# Designing a minibinder for YqgF

The target is the bacterial pre-16S rRNA-processing nuclease YqgF.

Target sequence: MIFIGIDPGVKTGYAVWCTDQKKLVEVKTIGITMAMDLVRYERDMRGDLLVIVEDARKRKYFKGENINAKAQGAGSVKRDCSIWEEFLKSLGIGYVMRAPRNTKTSEQYFKKMTRWTGRTSSHARDAALLVVGMKAQNNLLIKN

Starting binder sequence: MSEQLKELKRLMKREFGDSMARAFVHAVIRNSAYYRAEVRSFLKRKGERGAEILRLFDEYFAAQ

This is the structural model for those sequences.
């Protein structure tokens, strides 16, 4: 099966993890409409997929952070997360919304960890890290 | 985009819709063994609906 990682935004992180090959088969940054087209495409091509979306609406801010600046910067991304959930739900595509991580991964460390050889943006890496290393049984635990 | 790829896109759009055709072209340009195997498996499952497209798909990659 495959897991599709989505990092929402105008520049959308899009990644595909294949459990059979135990590798990332796609890691890229694309427009939101092309990402939605590719998700629909993979649904039609395979039927055995789960989409994992990083949901900015679930972000928690720690005491001492600049909450106002961070919240304002996240407003359009939060709307994009709502659109992603509505899109996946309306098409009956299995999905999970995940709280964002507070850490960033460098391209050099990402390549070492995943063996990915292409160039990546931070959006593409964040999407990939939602799904890298997933196993087919993880889908059964999530979906049940 | 080549004339062969334009024809494949037209056929994919006719059979499976505009969204599928756009994503298909995007996947074909990536030219990976993963996407080629996925597309071939899909078109085989479609039987007669996929048969002409599968033939042209295989001809396209044979010419690359």
């Amino acid at each position: 099966m495959i897991f599709i990682g989505i990092d929402p935004g105008v520049k959308t992180g899009y990644a595909v993890w294949c459990t059979d090959q135990k590798k990332l088969v796609e890691v890229k940054t694309i427009g939101i409409t092309m990402a939605m087209d590719l998700v629909r495409y993979e649904r039609d091509m395979r039927g055995d997929l789960l989409v994992i979306v990083e949901d900015a609406r679930k972000r928690k801010y720690f005491k001492g952070e600049n909450i106002n600046a961070k919240a304002q910067g996240a407003g359009s991304v939060k709307r994009d997360c709502s659109i992603w959930e509505e899109f996946l739900k309306s098409l009956g595509i299995g999905y999970v919304m995940r709280a964002p991580r507070n850490t960033k991964t460098s391209e050099q460390y990402f390549k070492k960890m995943t063996r990915w050889t292409g160039r990546t943006s931070s959006h593409a890496r964040d999407a990939a890290l939602l799904v890298v290393g997933m196993k087919a049984q993880n889908n059964l635990l999530i979906k049940n | 985009m080549s004339e062969q790829l334009k024809e494949l896109k037209r056929l994919m759009k006719r059979e499976f819709g505009d969204s599928m055709a756009r994503a298909f072209v995007h996947a074909v340009i990536r030219n990976s063994a993963y996407y080629r195997a996925e597309v071939r498996s899909f078109l085989k499952r479609k039987g007669e609906r996929g048969a002409e497209i599968l033939r042209l798909f295989d001809e396209y990659f044979a010419a690359q």

All structures and binding effects described here are computed, not measured.

## The binder's second and third helices

### Trial 1: What do M20K and R45H do to the starting design, the first reference?

Result: Computed binding goes down. In the reference, binder Met20 lies against target Tyr41, Asp44 and Met45, and binder Arg45 hydrogen-bonds to the backbone of target Met45. A charged lysine may suit that partly greasy patch poorly, and histidine has less reach than arginine, but the variant cannot be placed reliably.

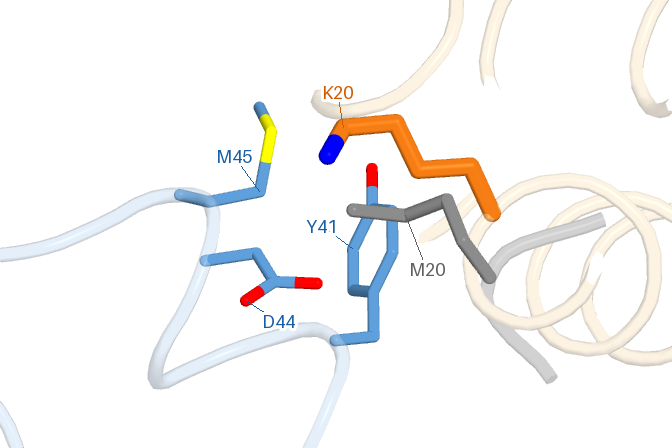
M20K beside target Tyr41, Asp44 and Met45, with the old side chain gray, the new one orange and target residues blue. Only one of the repeated predictions is pictured each time, with dashes for its possible hydrogen bonds; only those that persist from model to model count as bonds in the text.

### Trial 2: How does Y35R fare?

Result: Computed binding holds about level. Binder Tyr35 hydrogen-bonds to target Glu26 and touches target Tyr41, whereas arginine forms salt bridges with target Glu26 and Glu42. Binder Arg30 loses its own bridge to that Glu26, so gains and losses may cancel. The reference stays.

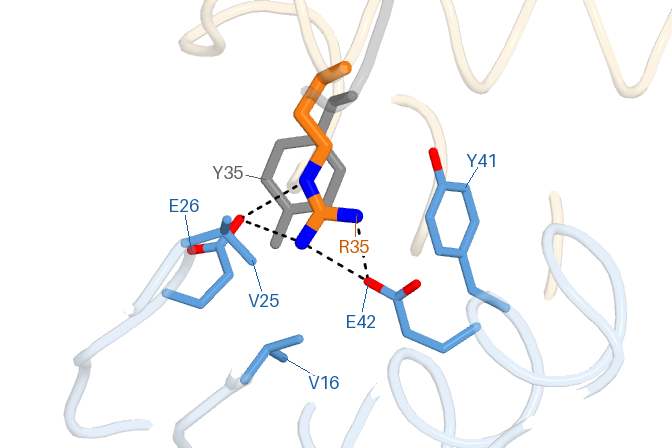
Y35R with target Glu26, Tyr41 and Glu42.

### Trial 3: What happens with R22Y and Y34R?

Result: Computed binding drops sharply. The swaps remove binder Arg22, which forms a salt bridge with target Asp37, and the Tyr34 ring that rests on target Val25. No dependable pose emerges, so the new contacts are unknown.

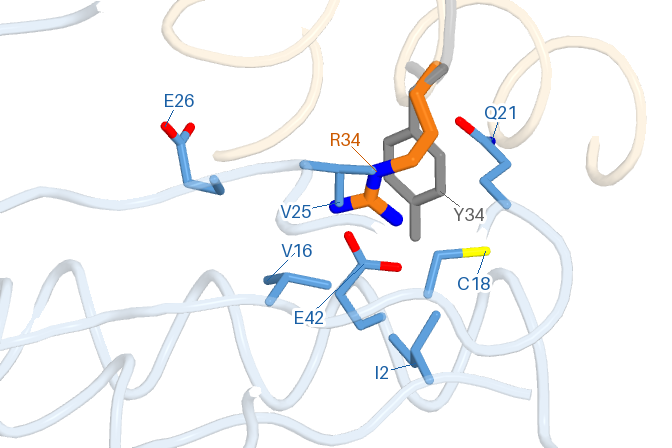
Y34R laid onto the earlier design's pose, near target Val25, Glu26 and Glu42.

### Trial 4: And Y34L with E38G?

Result: Down goes computed binding. Leucine replaces the ring beside target Val25, while glycine removes a side chain that touches target Met45 and Arg46, albeit near the like-charged target Glu42. Glycine also tends to loosen helices, though the pose is too uncertain to confirm a cause.

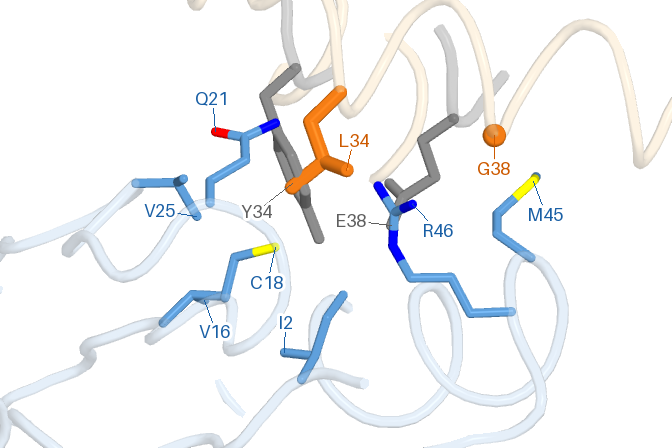
Y34L and E38G with target Val25, Met45 and Arg46.

## Around target Met34, Leu38 and Tyr41

### Trial 5: What comes of H26F and R30E?

Result: Computed binding goes up greatly, and this design becomes the reference. Binder His26 hydrogen-bonds to target Lys28 and touches target Met34 and Leu38. Phenylalanine gives up the bond but keeps the nonpolar contacts, adding target Ile30 and Glu26.

At binder position 30, glutamate forfeits the salt bridge to target Glu26 but ends a like-charge encounter with target Lys28, which it only grazes. Better nonpolar burial and less repulsion could both contribute.

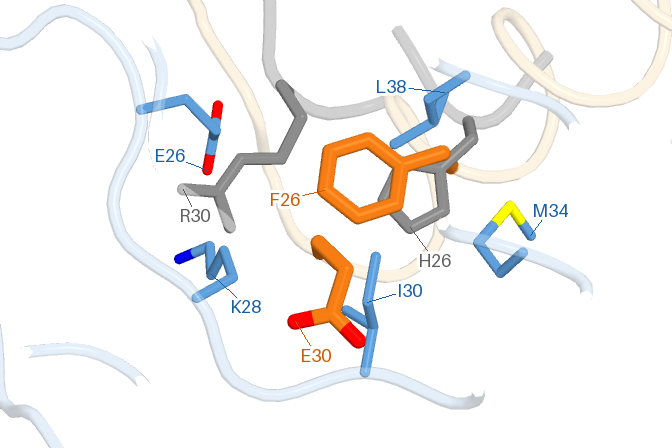
H26F and R30E with target Glu26, Lys28, Ile30, Met34 and Leu38.

### Trial 6: How do A23V and Y34R compare?

Result: The pair lowers computed binding. Binder Val23 reaches target Leu38 as well as Tyr41. Binder Arg34 keeps contact with target Val25 and forms a salt bridge with Glu42, but loses the tyrosine's contact with target Val16 and its hydrogen bond to Arg46, now a like-charged neighbor. Which swap costs more is unclear.

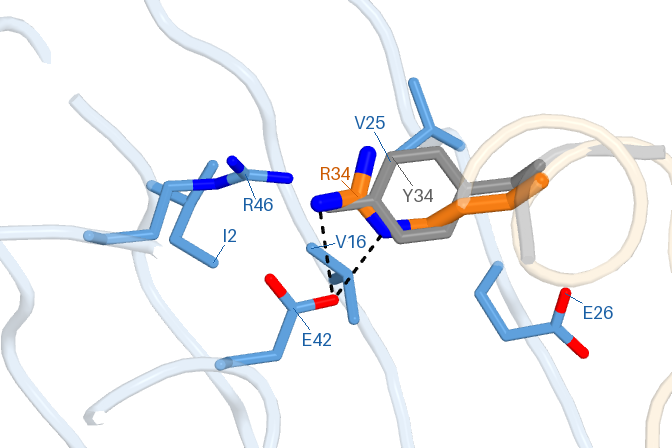
Y34R with target Val16, Val25, Glu42 and Arg46.

### Trial 7: What about R22Y with Y34N?

Result: Computed binding falls steeply. Tyrosine cannot reproduce binder Arg22's charge pairing with target Asp37, and asparagine is probably too short to cover target Val16 and Val25 as binder Tyr34 does. The model finds no trustworthy placement to check this against.

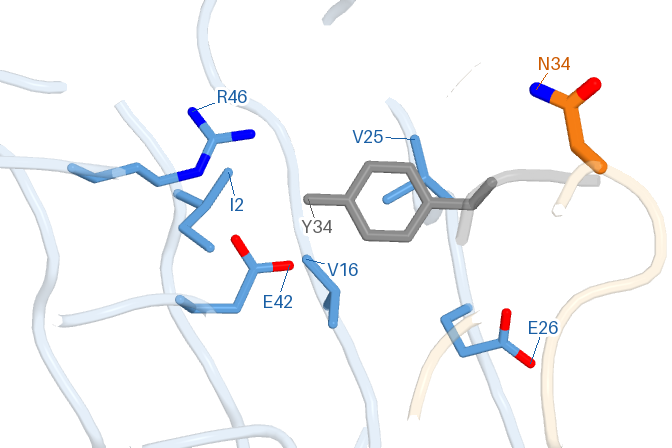
Y34N laid onto the earlier design's pose, near target Val16, Val25 and Glu42.

### Trial 8: Where do F26Q and E38H lead?

Result: There is a large fall in computed binding. Polar glutamine replaces the binder ring against target Ile30, Met34 and Leu38, and histidine replaces a glutamate that here forms a salt bridge with target Arg46. Either loss could matter, and the variant's pose is unresolved.

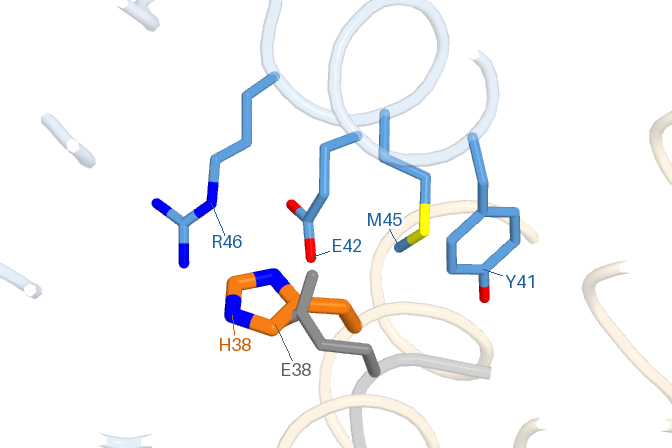
E38H with target Tyr41, Glu42, Met45 and Arg46.

### Trial 9: What if A23V comes with E38Q?

Result: Computed binding is essentially unchanged, and neither swap is kept. Binder Val23 again adds contact with target Leu38. Binder Gln38 loses the salt bridge to target Arg46 but turns a like-charge approach to target Glu42 into a hydrogen bond, plausibly an even trade.

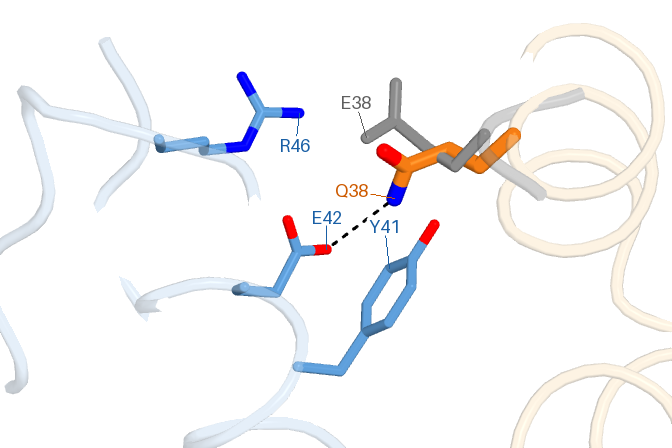
E38Q with target Tyr41, Glu42 and Arg46.

### Trial 10: What do A27V and Y34R do together?

Result: Computed binding goes up, and both swaps enter the reference. Binder Ala27 has no steady contact, while the larger valine reaches the ring of target Tyr41. Binder Arg34 touches target Val25 and pairs with Glu42, this time without the like-charge approach to target Arg46. Since Y34R also appears in designs that lose ground, its partner swap may matter, but neither is tested alone.

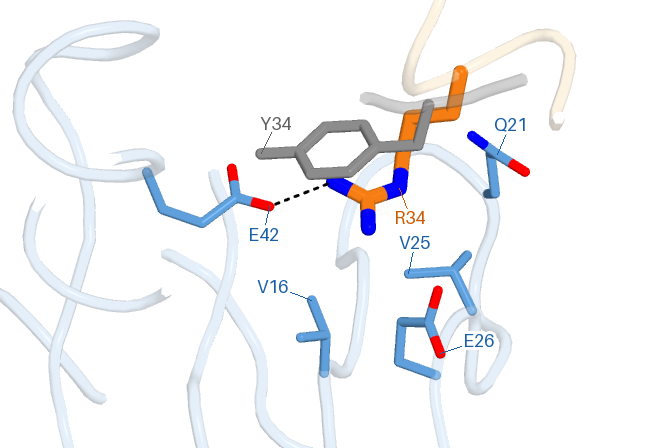
Y34R with the old binder laid onto the new pose, near target Val16, Val25 and Glu42.

## The loop between the helices

### Trial 11: Does S32T make a difference?

Result: Computed binding rises, and the reference now carries Thr32. Neither serine nor threonine holds a steady contact with the target here, so contacts do not explain the gain. The branched side chain might steady the binder's loop.

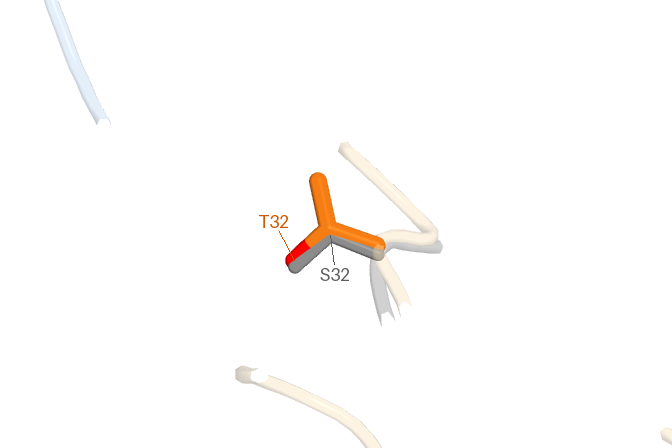
S32T, with no target residue close enough to draw.

## Along the target helix and neighboring strands

### Trial 12: How do R22H and Y35R fare?

Result: Computed binding goes down a long way. The shorter, mostly neutral histidine replaces the binder arginine paired with target Asp37, and the Tyr35 ring against target Tyr41 goes too. No reliable pose is available. Y35R alone is neutral in the starting design, so suspicion falls on R22H.

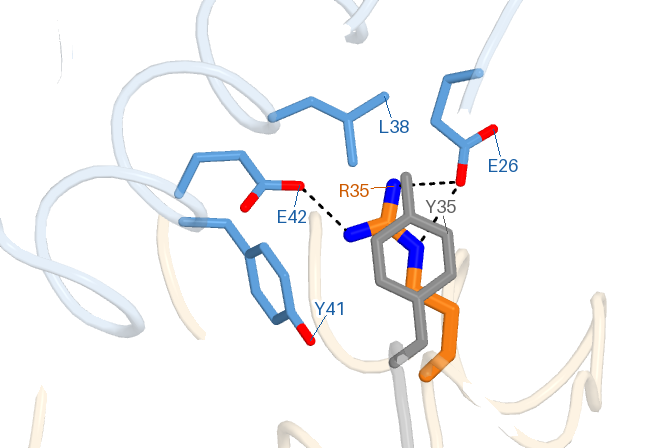
Y35R with target Glu26, Leu38, Tyr41 and Glu42.

### Trial 13: What follows from F26H and E30N?

Result: Computed binding declines. Binder His26 regains its hydrogen bond to target Lys28 and still touches target Met34 and Leu38. Binder Glu30 forms a salt bridge with that lysine in the current reference, whereas asparagine hardly reaches it. The more polar ring and the lost charge pair may both count, echoing trial 5.

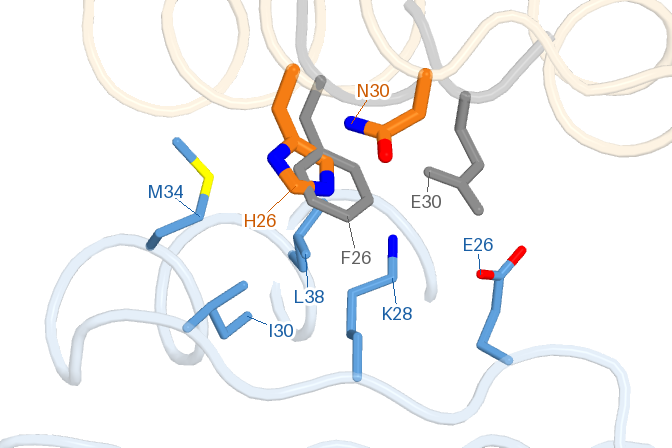
F26H and E30N with target Lys28, Met34 and Leu38.

### Trial 14: What does R22S do alone?

Result: This single swap cuts computed binding heavily. Binder Arg22 lies along target Asp37 and forms a salt bridge with it, while serine merely brushes target Met34 and Asp37. Arginine's reach and charge appear important, consistent with the earlier losses whenever it is replaced.

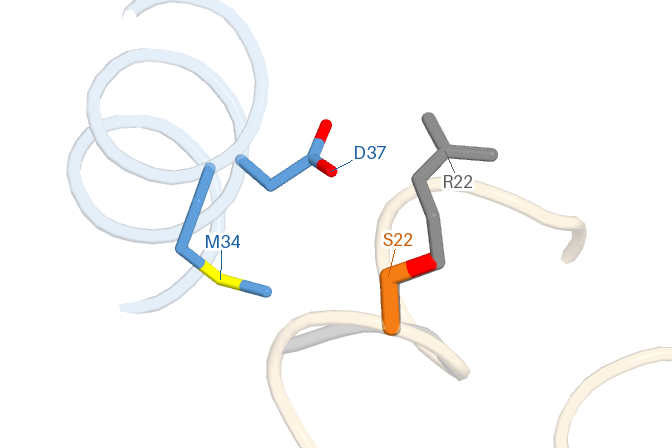
R22S with target Met34 and Asp37.

### Trial 15: And F42L alone?

Result: Computed binding goes down markedly. Leucine still touches target Met45, as binder Phe42 does, but nearby contacts disappear: binder Met20 with target Met45, binder Val39 with target Tyr41, and binder Arg45's hydrogen bond to the backbone of target Asp44. The larger, flat ring may hold this cluster together.

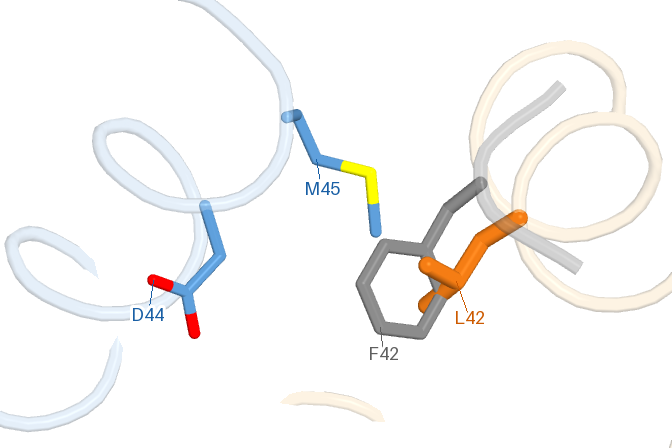
F42L with target Asp44 and Met45.

### Trial 16: What happens with M20R and R22Y?

Result: Computed binding sinks far below the reference. Charged arginine replaces the binder methionine against target Tyr41, Asp44 and Met45, and the salt bridge to target Asp37 is again given up. The pose is uncertain, and losing binder Arg22 could account for the drop by itself.

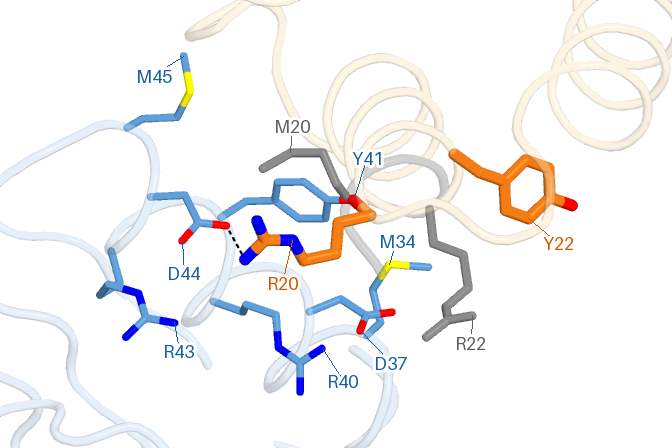
M20R and R22Y with target Asp37, Tyr41, Asp44 and Met45.

### Trial 17: How do V27W and R34Y turn out?

Result: Computed binding goes down substantially. Binder Trp27 extends beyond target Tyr41 to Tyr14, Glu26 and Leu38. Binder Tyr34 touches target Gln21 and Val25 and hydrogen-bonds to target Arg46, but the salt bridge to target Glu42 is gone. The added contacts do not explain the loss, though tryptophan may be too bulky where valine fits.

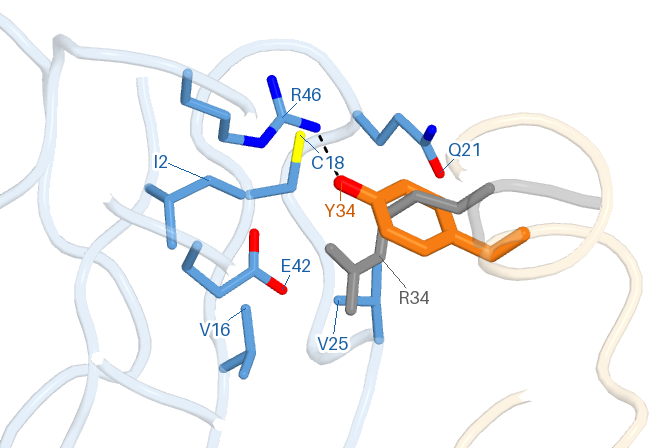
R34Y with target Gln21, Val25, Glu42 and Arg46.

## What YqgF wants from a binder

The best design is the reference from trial 11. It carries H26F, A27V, R30E, S32T and Y34R, with a confidently modelled interface and computed binding far above the start.

Final binder sequence: MSEQLKELKRLMKREFGDSMARAFVFVVIENTARYRAEVRSFLKRKGERGAEILRLFDEYFAAQ

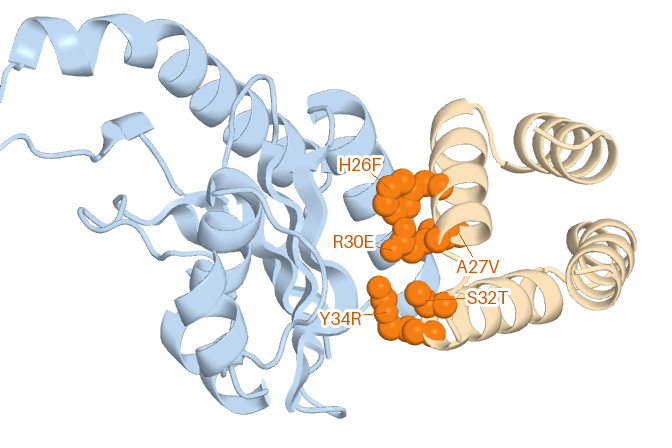
The final complex, with the target pale blue, the binder pale orange and side chains that differ from the start as orange spheres.

The predictions most clearly favor binder Arg22, long and positive against target Asp37, and aromatic binder Phe42 against target Met45. Single swaps also support threonine at loop position 32.

On evidence from paired swaps, they favor nonpolar binder side chains along the target helix: Met20 by target Tyr41 and Met45, Phe26 on target Met34 and Leu38, and a modest Val27 on target Tyr41. Around these, the preferred design pairs binder Glu30 with target Lys28, binder Arg34 with target Glu42, and binder Glu38 with target Arg46, though position 34 depends on context and positions 35 and 38 appear to allow some variation.

The predictions argue against replacing binder Arg22 or shrinking Phe42. More tentatively, they disfavor positive charge at binder position 20, polar residues at 26, great bulk at 27, and glycine or histidine at 38.